# Mutating a minibinder against a Vibrio HicB family antitoxin

The surface covered by this binder consisted of a glutamate-rich helix, a short neighboring strand and nearby loops, with hydrophobic side chains lying among the acidic ones. It belonged to a HicB family antitoxin from a Vibrio type II toxin-antitoxin system.

Target sequence: MKIRFPIAIERGNANEVWGVVVPELVGCYSAGDSYDDALVMAKEAIETMCEVLNEEGKDIPEPSRIDDHIDGPDWSGWLWAYVEIET

The starting minibinder, 93 residues long: MKRLKKLLEELKGKKYKGKGFSLKAKDEKGKKFQIRVLGRSVVVFEDMNEEEAENTLRMLKFLLKKVKKPEEKKIVEEIIEDLEEELEELEEQ

The predicted pose of the binder on its target:
Amino acid sequence: MKIRFPIAIERGNANEVWGVVVPELVGCYSAGDSYDDALVMAKEAIETMCEVLNEEGKDIPEPSRIDDHIDGPDWSGWLWAYVEIET
Amino acid sequence: MKRLKKLLEELKGKKYKGKGFSLKAKDEKGKKFQIRVLGRSVVVFEDMNEEEAENTLRMLKFLLKKVKKPEEKKIVEEIIEDLEEELEELEEQ
């Protein structure tokens, strides 16, 4: 089954990584050395969190949309993408 | 986060790297840390709230069960101890 999660990406630079937050998955944080690397790291972190939830017998949250978050005050200047995983 | 900061200090700013395992600071202030375990990324930072810390602990404990190398296992265990202490302090408020 394929699930698609919105992710928020904080731009990085030479001294700071590209940070990733997944609004539906509190505690599922990741980071990459570039935009593309951040997408890979986010996918791996989401897969891990979903595996943890399954092991605990808990439901995976229903994914929201970027539209649900992008105008929120906490995300000014952040980039948005979708990351798809297979469960 | 005293154990994690001590580990990073002992590396003299170097990143510990193994196949699928690494540990590094992610910002200039040393407040965010990326840990890769079995090729999976986990980020830990100071001032996590209770829910963030609980869920991060769940991920680390899940991954710990699968780590084979004793030295990597010990590093993950020390980070778990740091987070458990932070969580206990948050719960005692």

Nothing was measured in the lab: the structures and the verdict on each mutation all came from computational prediction. Every round was built on, and compared with, the best design so far, called the current lead.

## Round 1: K26F

K26F was predicted to strengthen binding greatly and became the current lead. In this binder loop, both lysine and phenylalanine lay against target V17 and A31. Those side chains are nonpolar, so an uncharged ring probably suited them better than a chain ending in a charge.

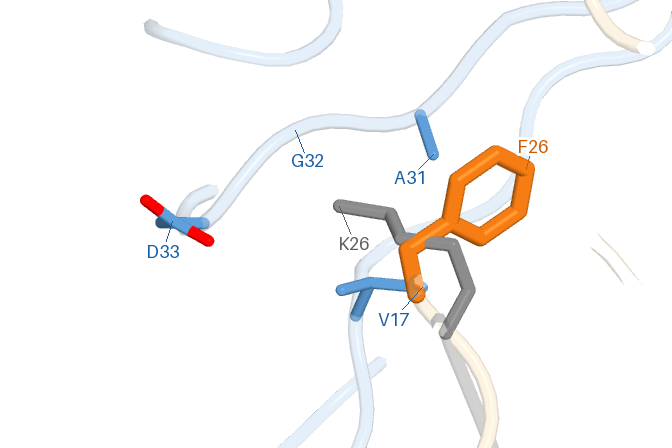
K26F beside target V17, A31, G32 and D33, with the old side chain gray, the new one orange and target residues blue. In every panel, a dashed line is a polar contact in that particular model; the text goes by what most predictions agree on, which may be fewer bonds.

## Round 2: F26V and Q34D

F26V with Q34D ranked far worse and was discarded. Valine lost the hold on target V17 and A31, perhaps for lack of reach, and aspartate lost the glutamine's faint contact with target A31 and M41. The binder also shifted, separating its R36 from target M41 and E44.

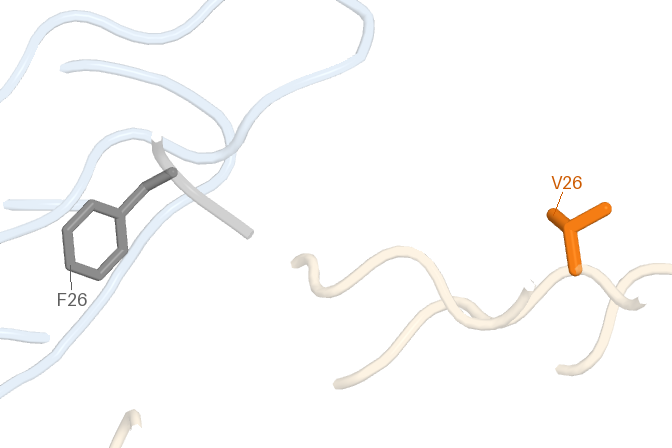
F26V, with the old binder overlaid on the new pose and no target residue near enough to draw.

## Round 3: R36W, R40L and R58Q

Together, R36W, R40L and R58Q were strongly disfavored by the calculation and were dropped. The arginines had formed salt bridges to the target helix: R36 to E44, R40 to E47 and E51, and R58 to E56. Removing so much positive charge opposite an acidic surface plausibly hurt, but the variant could not be placed reliably.

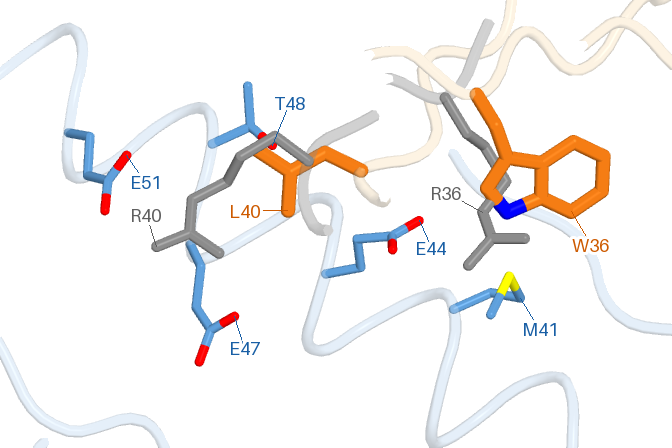
R40L and R36W overlaid on the earlier pose, near target M41, E44, E47, T48 and E51.

## Round 4: E51Y

On its own, E51Y underperformed badly in silico, leaving the current lead in place. The tyrosine, on the binder's second helix, touched target V26 just as the glutamate had, while binder E52 lost contact with that valine. So small a difference hardly explained the result.

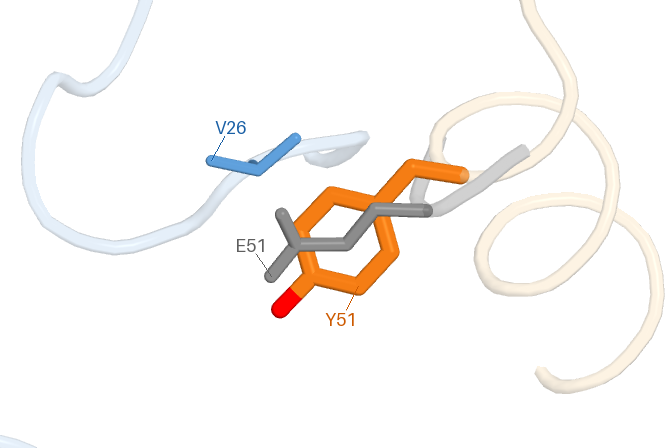
E51Y next to target V26.

## Round 5: E51A and E52S

The ranking was essentially unchanged by E51A and E52S, which were not kept. Alanine only grazed target V26, but serine preserved the glutamate's hydrogen bond and packing with target Y29, and binder T56 gained a hydrogen bond to the backbone of target G27. Neither negative charge appeared essential.

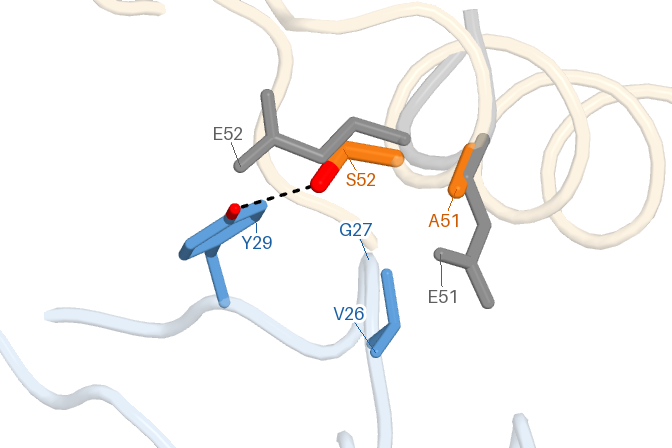
E52S and E51A with target V26, G27 and Y29.

## Round 6: R36K, R40L and E52T

The combination of R36K, R40L and E52T was computed to be highly unfavorable and was rejected. K36 lost the salt bridge to target E44. L40 rested on target E44, A45 and T48 but could not replace the arginine's salt bridges, and T52 touched target Y29 without hydrogen bonding to it. Any of these losses could have mattered.

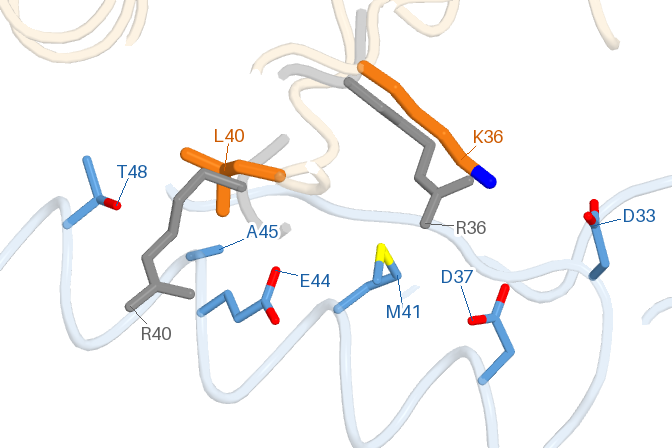
R40L and R36K near target M41, E44, A45 and T48, with the old binder overlaid on the new pose.

## Round 7: K24R and S41P

K24R and S41P ranked better, and both entered the current lead. On the binder's first strand, arginine formed a salt bridge with target D33, which the lysine had only brushed. On its third strand, proline traded serine's hydrogen bonds to target E44 and T48 for packing against target S30, M41, E44 and A45. The compact ring may have fitted well between the target's strand and helix, though the gain belonged to the pair.

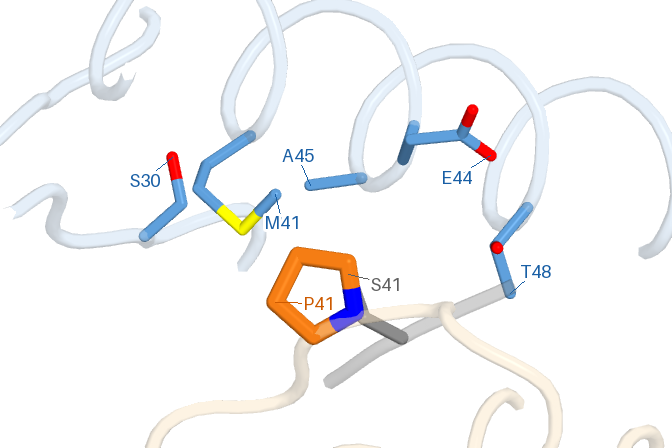
S41P among target S30, M41, E44, A45 and T48.

## Round 8: P41S and F62R

The calculation disfavored P41S with F62R, so neither was retained. Serine exchanged the proline's packing for hydrogen bonds to target A45 and T48. Arginine, like the phenylalanine before it, lay on target E51 and V52, and it added salt bridges to target E51 and E55. These polar gains apparently fell short of what was lost.

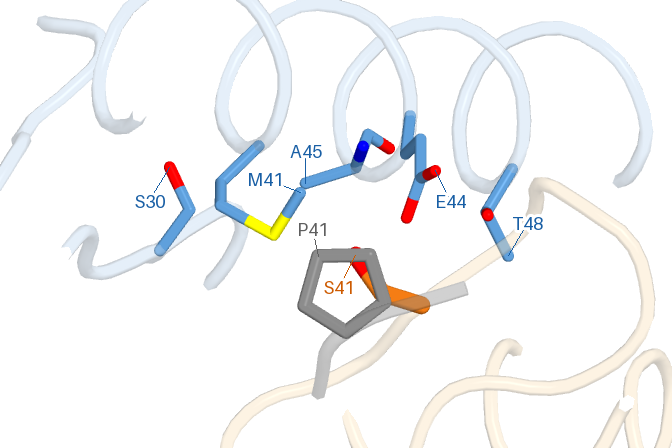
P41S with target S30, M41, E44, A45 and T48.

## Round 9: P41A and M59F

P41A plus M59F was predicted to weaken binding sharply and went no further. Of the proline's partners, alanine kept only target M41. F59 maintained the methionine's contacts with target T48 and M49 and added A45, although a rigid ring may have fitted less easily than a flexible chain.

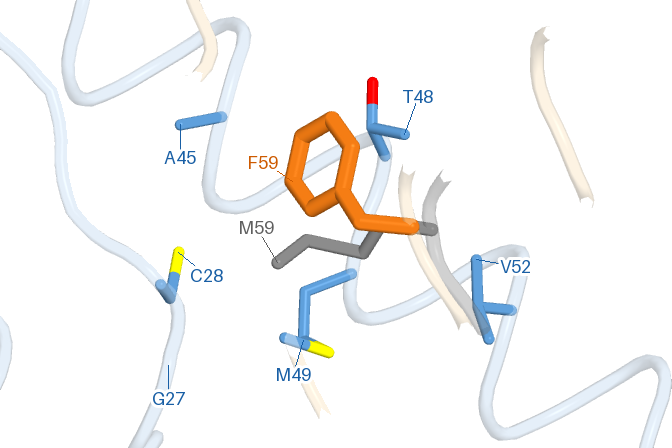
M59F surrounded by target G27, C28, A45, T48, M49 and V52.

## Round 10: P41S, E54K and L63I

The variant carrying P41S, E54K and L63I ranked worse and was set aside. Serine again replaced broad packing with hydrogen bonds, and isoleucine lost the leucine's contact with target T48. Binder position 54 had no lasting target contact in either form, making the other mutations the likelier causes.

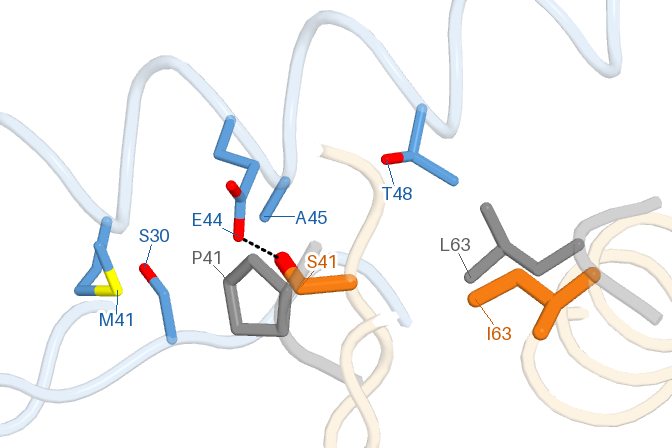
P41S and L63I near target S30, M41, E44, A45 and T48.

## Round 11: R40K and F62Y

R40K and F62Y were computed to be roughly neutral, and the current lead stayed. Lysine formed salt bridges with target E44 and E47, where arginine had used E44 and E51. Tyrosine kept the ring's packing on target E51, V52 and E55 and added a hydrogen bond to E51. Conserving the charge and the ring seemed sufficient.

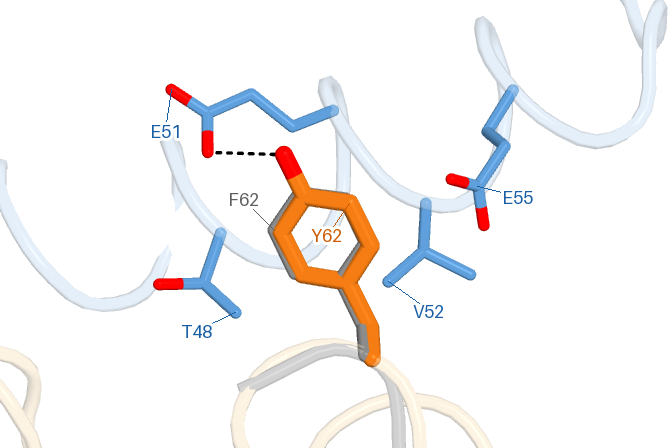
F62Y against target T48, E51, V52 and E55.

## Round 12: P41E, F45S and F62Y

With P41E, F45S and F62Y, the design underperformed by a wide margin in silico and was abandoned. Glutamate kept much of the proline's packing but put a negative charge beside target E44, and serine lost the phenylalanine's contact with target Y29. Y62 made the same contacts as in round 11, so suspicion fell mainly on the other mutations.

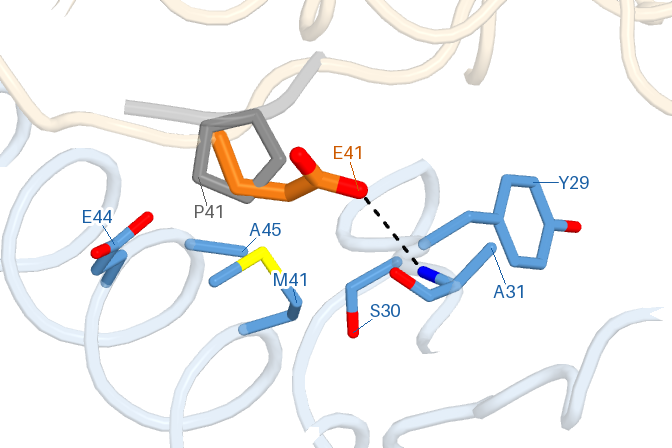
P41E with target Y29, S30, A31, M41, E44 and A45.

## Round 13: E52H and M59F

E52H and M59F ranked far below the current lead and were discarded. Binder E52 had hydrogen bonded to target Y29, and binder M59 had rested on target T48 and M49. Rings might have crowded either site, but there was no trustworthy pose to check.

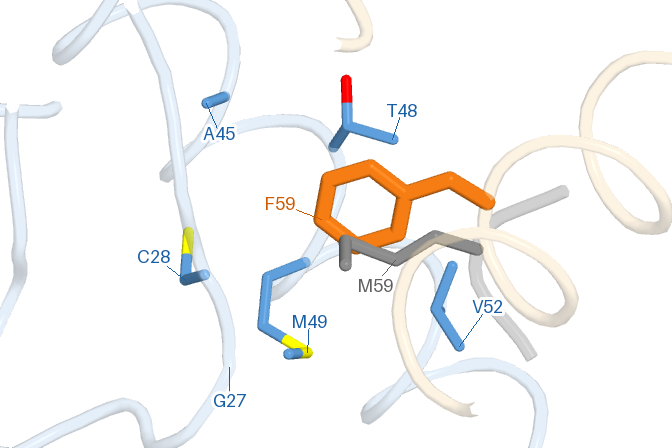
M59F near target G27, C28, A45, T48, M49 and V52.

## Round 14: E52F and F62K

Pairing E52F with F62K was computed to be very unfavorable, and neither was kept. Phenylalanine could not supply the side-chain hydrogen bond to target Y29, and lysine removed the ring covering target V52. The binder's placement was too uncertain to reveal new contacts.

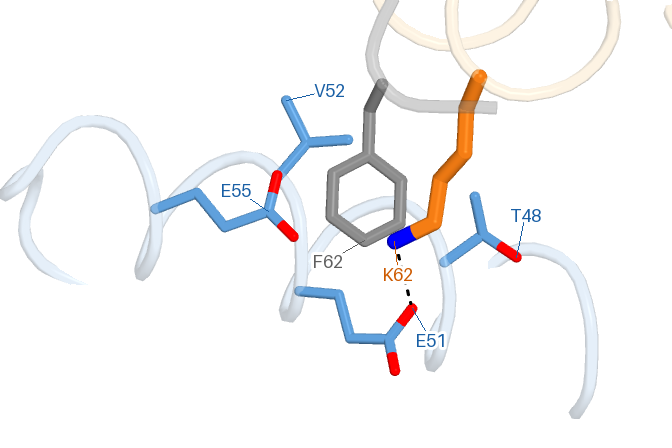
F62K near target T48, E51, V52 and E55.

## Round 15: P41Y and E52R

P41Y with E52R was heavily disfavored by the calculation and was also dropped. Both introduced larger side chains, one at the proline's site by target M41 and A45, the other beside target Y29. Crowding was plausible, but again no reliable complex emerged.

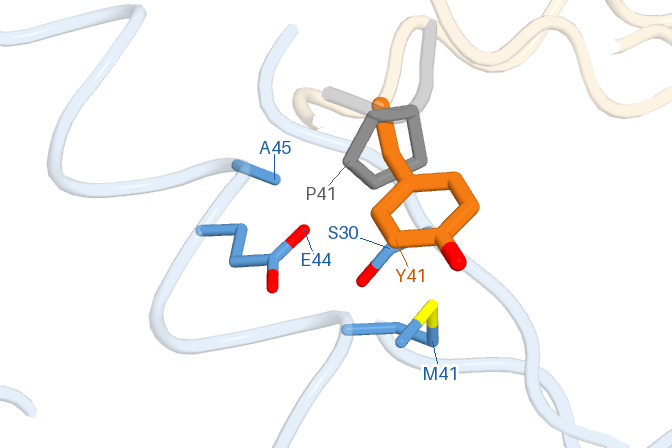
P41Y near target S30, M41, E44 and A45.

## Round 16: L4I, F26L and F45K

L4I, F26L and F45K outperformed the current lead in silico, and all were carried forward. Leucine touched target V17 and A31, whereas the phenylalanine had by then been touching only V17. K45 still lay against target Y29, and its charge may have suited the acidic target. Binder position 4 stayed off the interface, and no mutation could be credited alone.

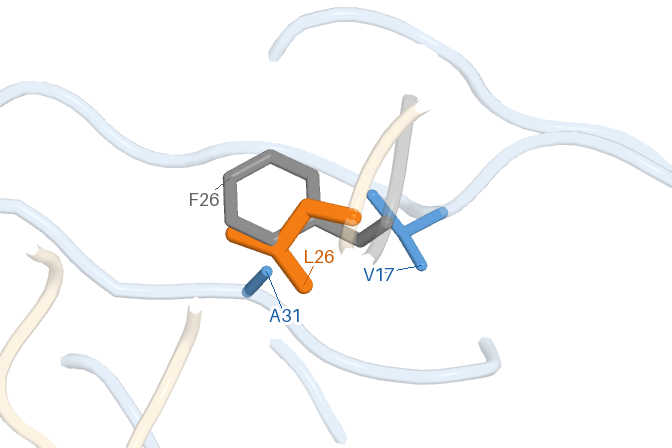
F26L against target V17 and A31.

## Round 17: R36Y and F62I

R36Y and F62I were predicted to weaken binding and were not adopted. Tyrosine made only marginal contact with target M41, on which the arginine had packed, and it removed a positive charge. Isoleucine kept the phenylalanine's partners, target E51, V52 and E55, though it may have covered them less fully.

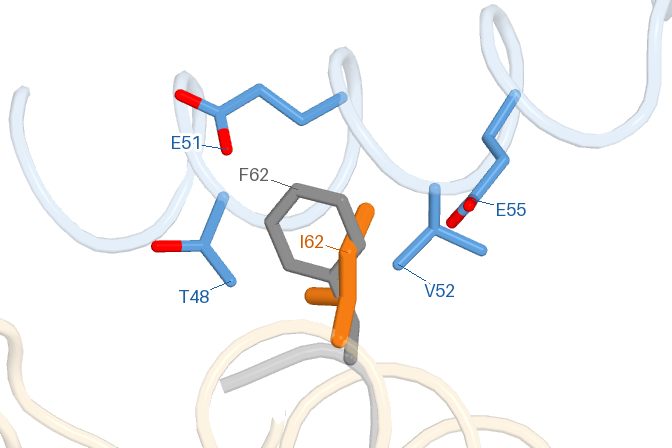
F62I with target T48, E51, V52 and E55.

## Round 18: L63V and K65R

L63V and K65R ranked about level with the current lead, which stood. The shorter valine mostly withdrew from target T48, but binder F62 picked up that contact, perhaps compensating. Arginine preserved the lysine's salt bridge to target E55.

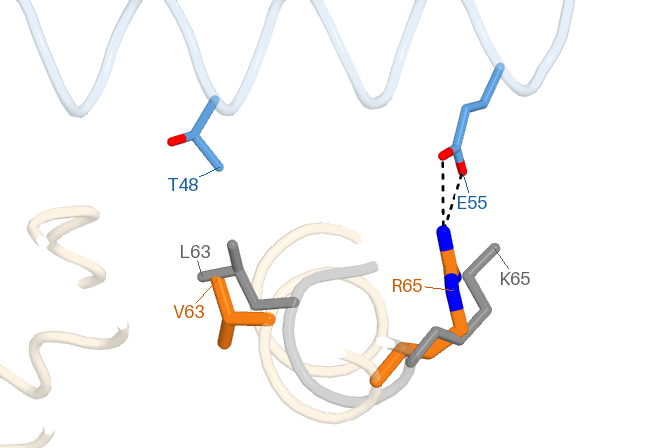
K65R and L63V beside target T48 and E55.

## The final design

The best design overall came from round 16. It differed from the start by L4I, K24R, K26L, S41P and F45K, ranked far better, and had a confidently predicted interface.

Final sequence: MKRIKKLLEELKGKKYKGKGFSLRALDEKGKKFQIRVLGRPVVVKEDMNEEEAENTLRMLKFLLKKVKKPEEKKIVEEIIEDLEEELEELEEQ

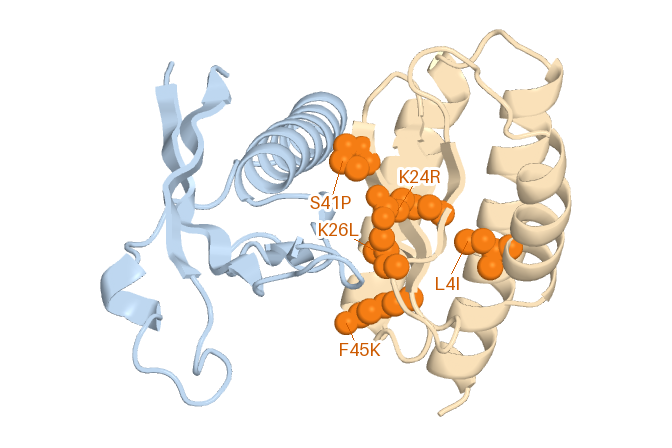
The whole final complex, with the target pale blue, the binder pale orange and the side chains that differ from the start as orange spheres.

## What this target wants from a binder

The predictions favored leucine or phenylalanine at binder position 26, long enough to reach target V17 and A31. They also favored proline at binder position 41, against target S30, M41, E44 and A45. Every variant replacing it ranked worse, although each carried other mutations too. Along the target helix, the calculation preferred designs keeping binder M59 on T48 and M49, and phenylalanine or tyrosine at binder position 62 over V52.

Around that packing, the favored designs met acidic target residues with positive side chains: R24 for D33, arginine or lysine at 40 for E44 and nearby glutamates, R58 for E56, and lysine or arginine at 65 for E55. They also kept binder R36 on target M41. At target Y29, they had a hydrogen bond from glutamate or serine at binder position 52 and packing from a long side chain at 45.

The clearest predicted liability was tyrosine at binder position 51. Evidence from combined mutations also argued against valine at binder position 26, an uncharged residue at 40, an acidic one at 41, bulky replacements at 52 and phenylalanine at 59.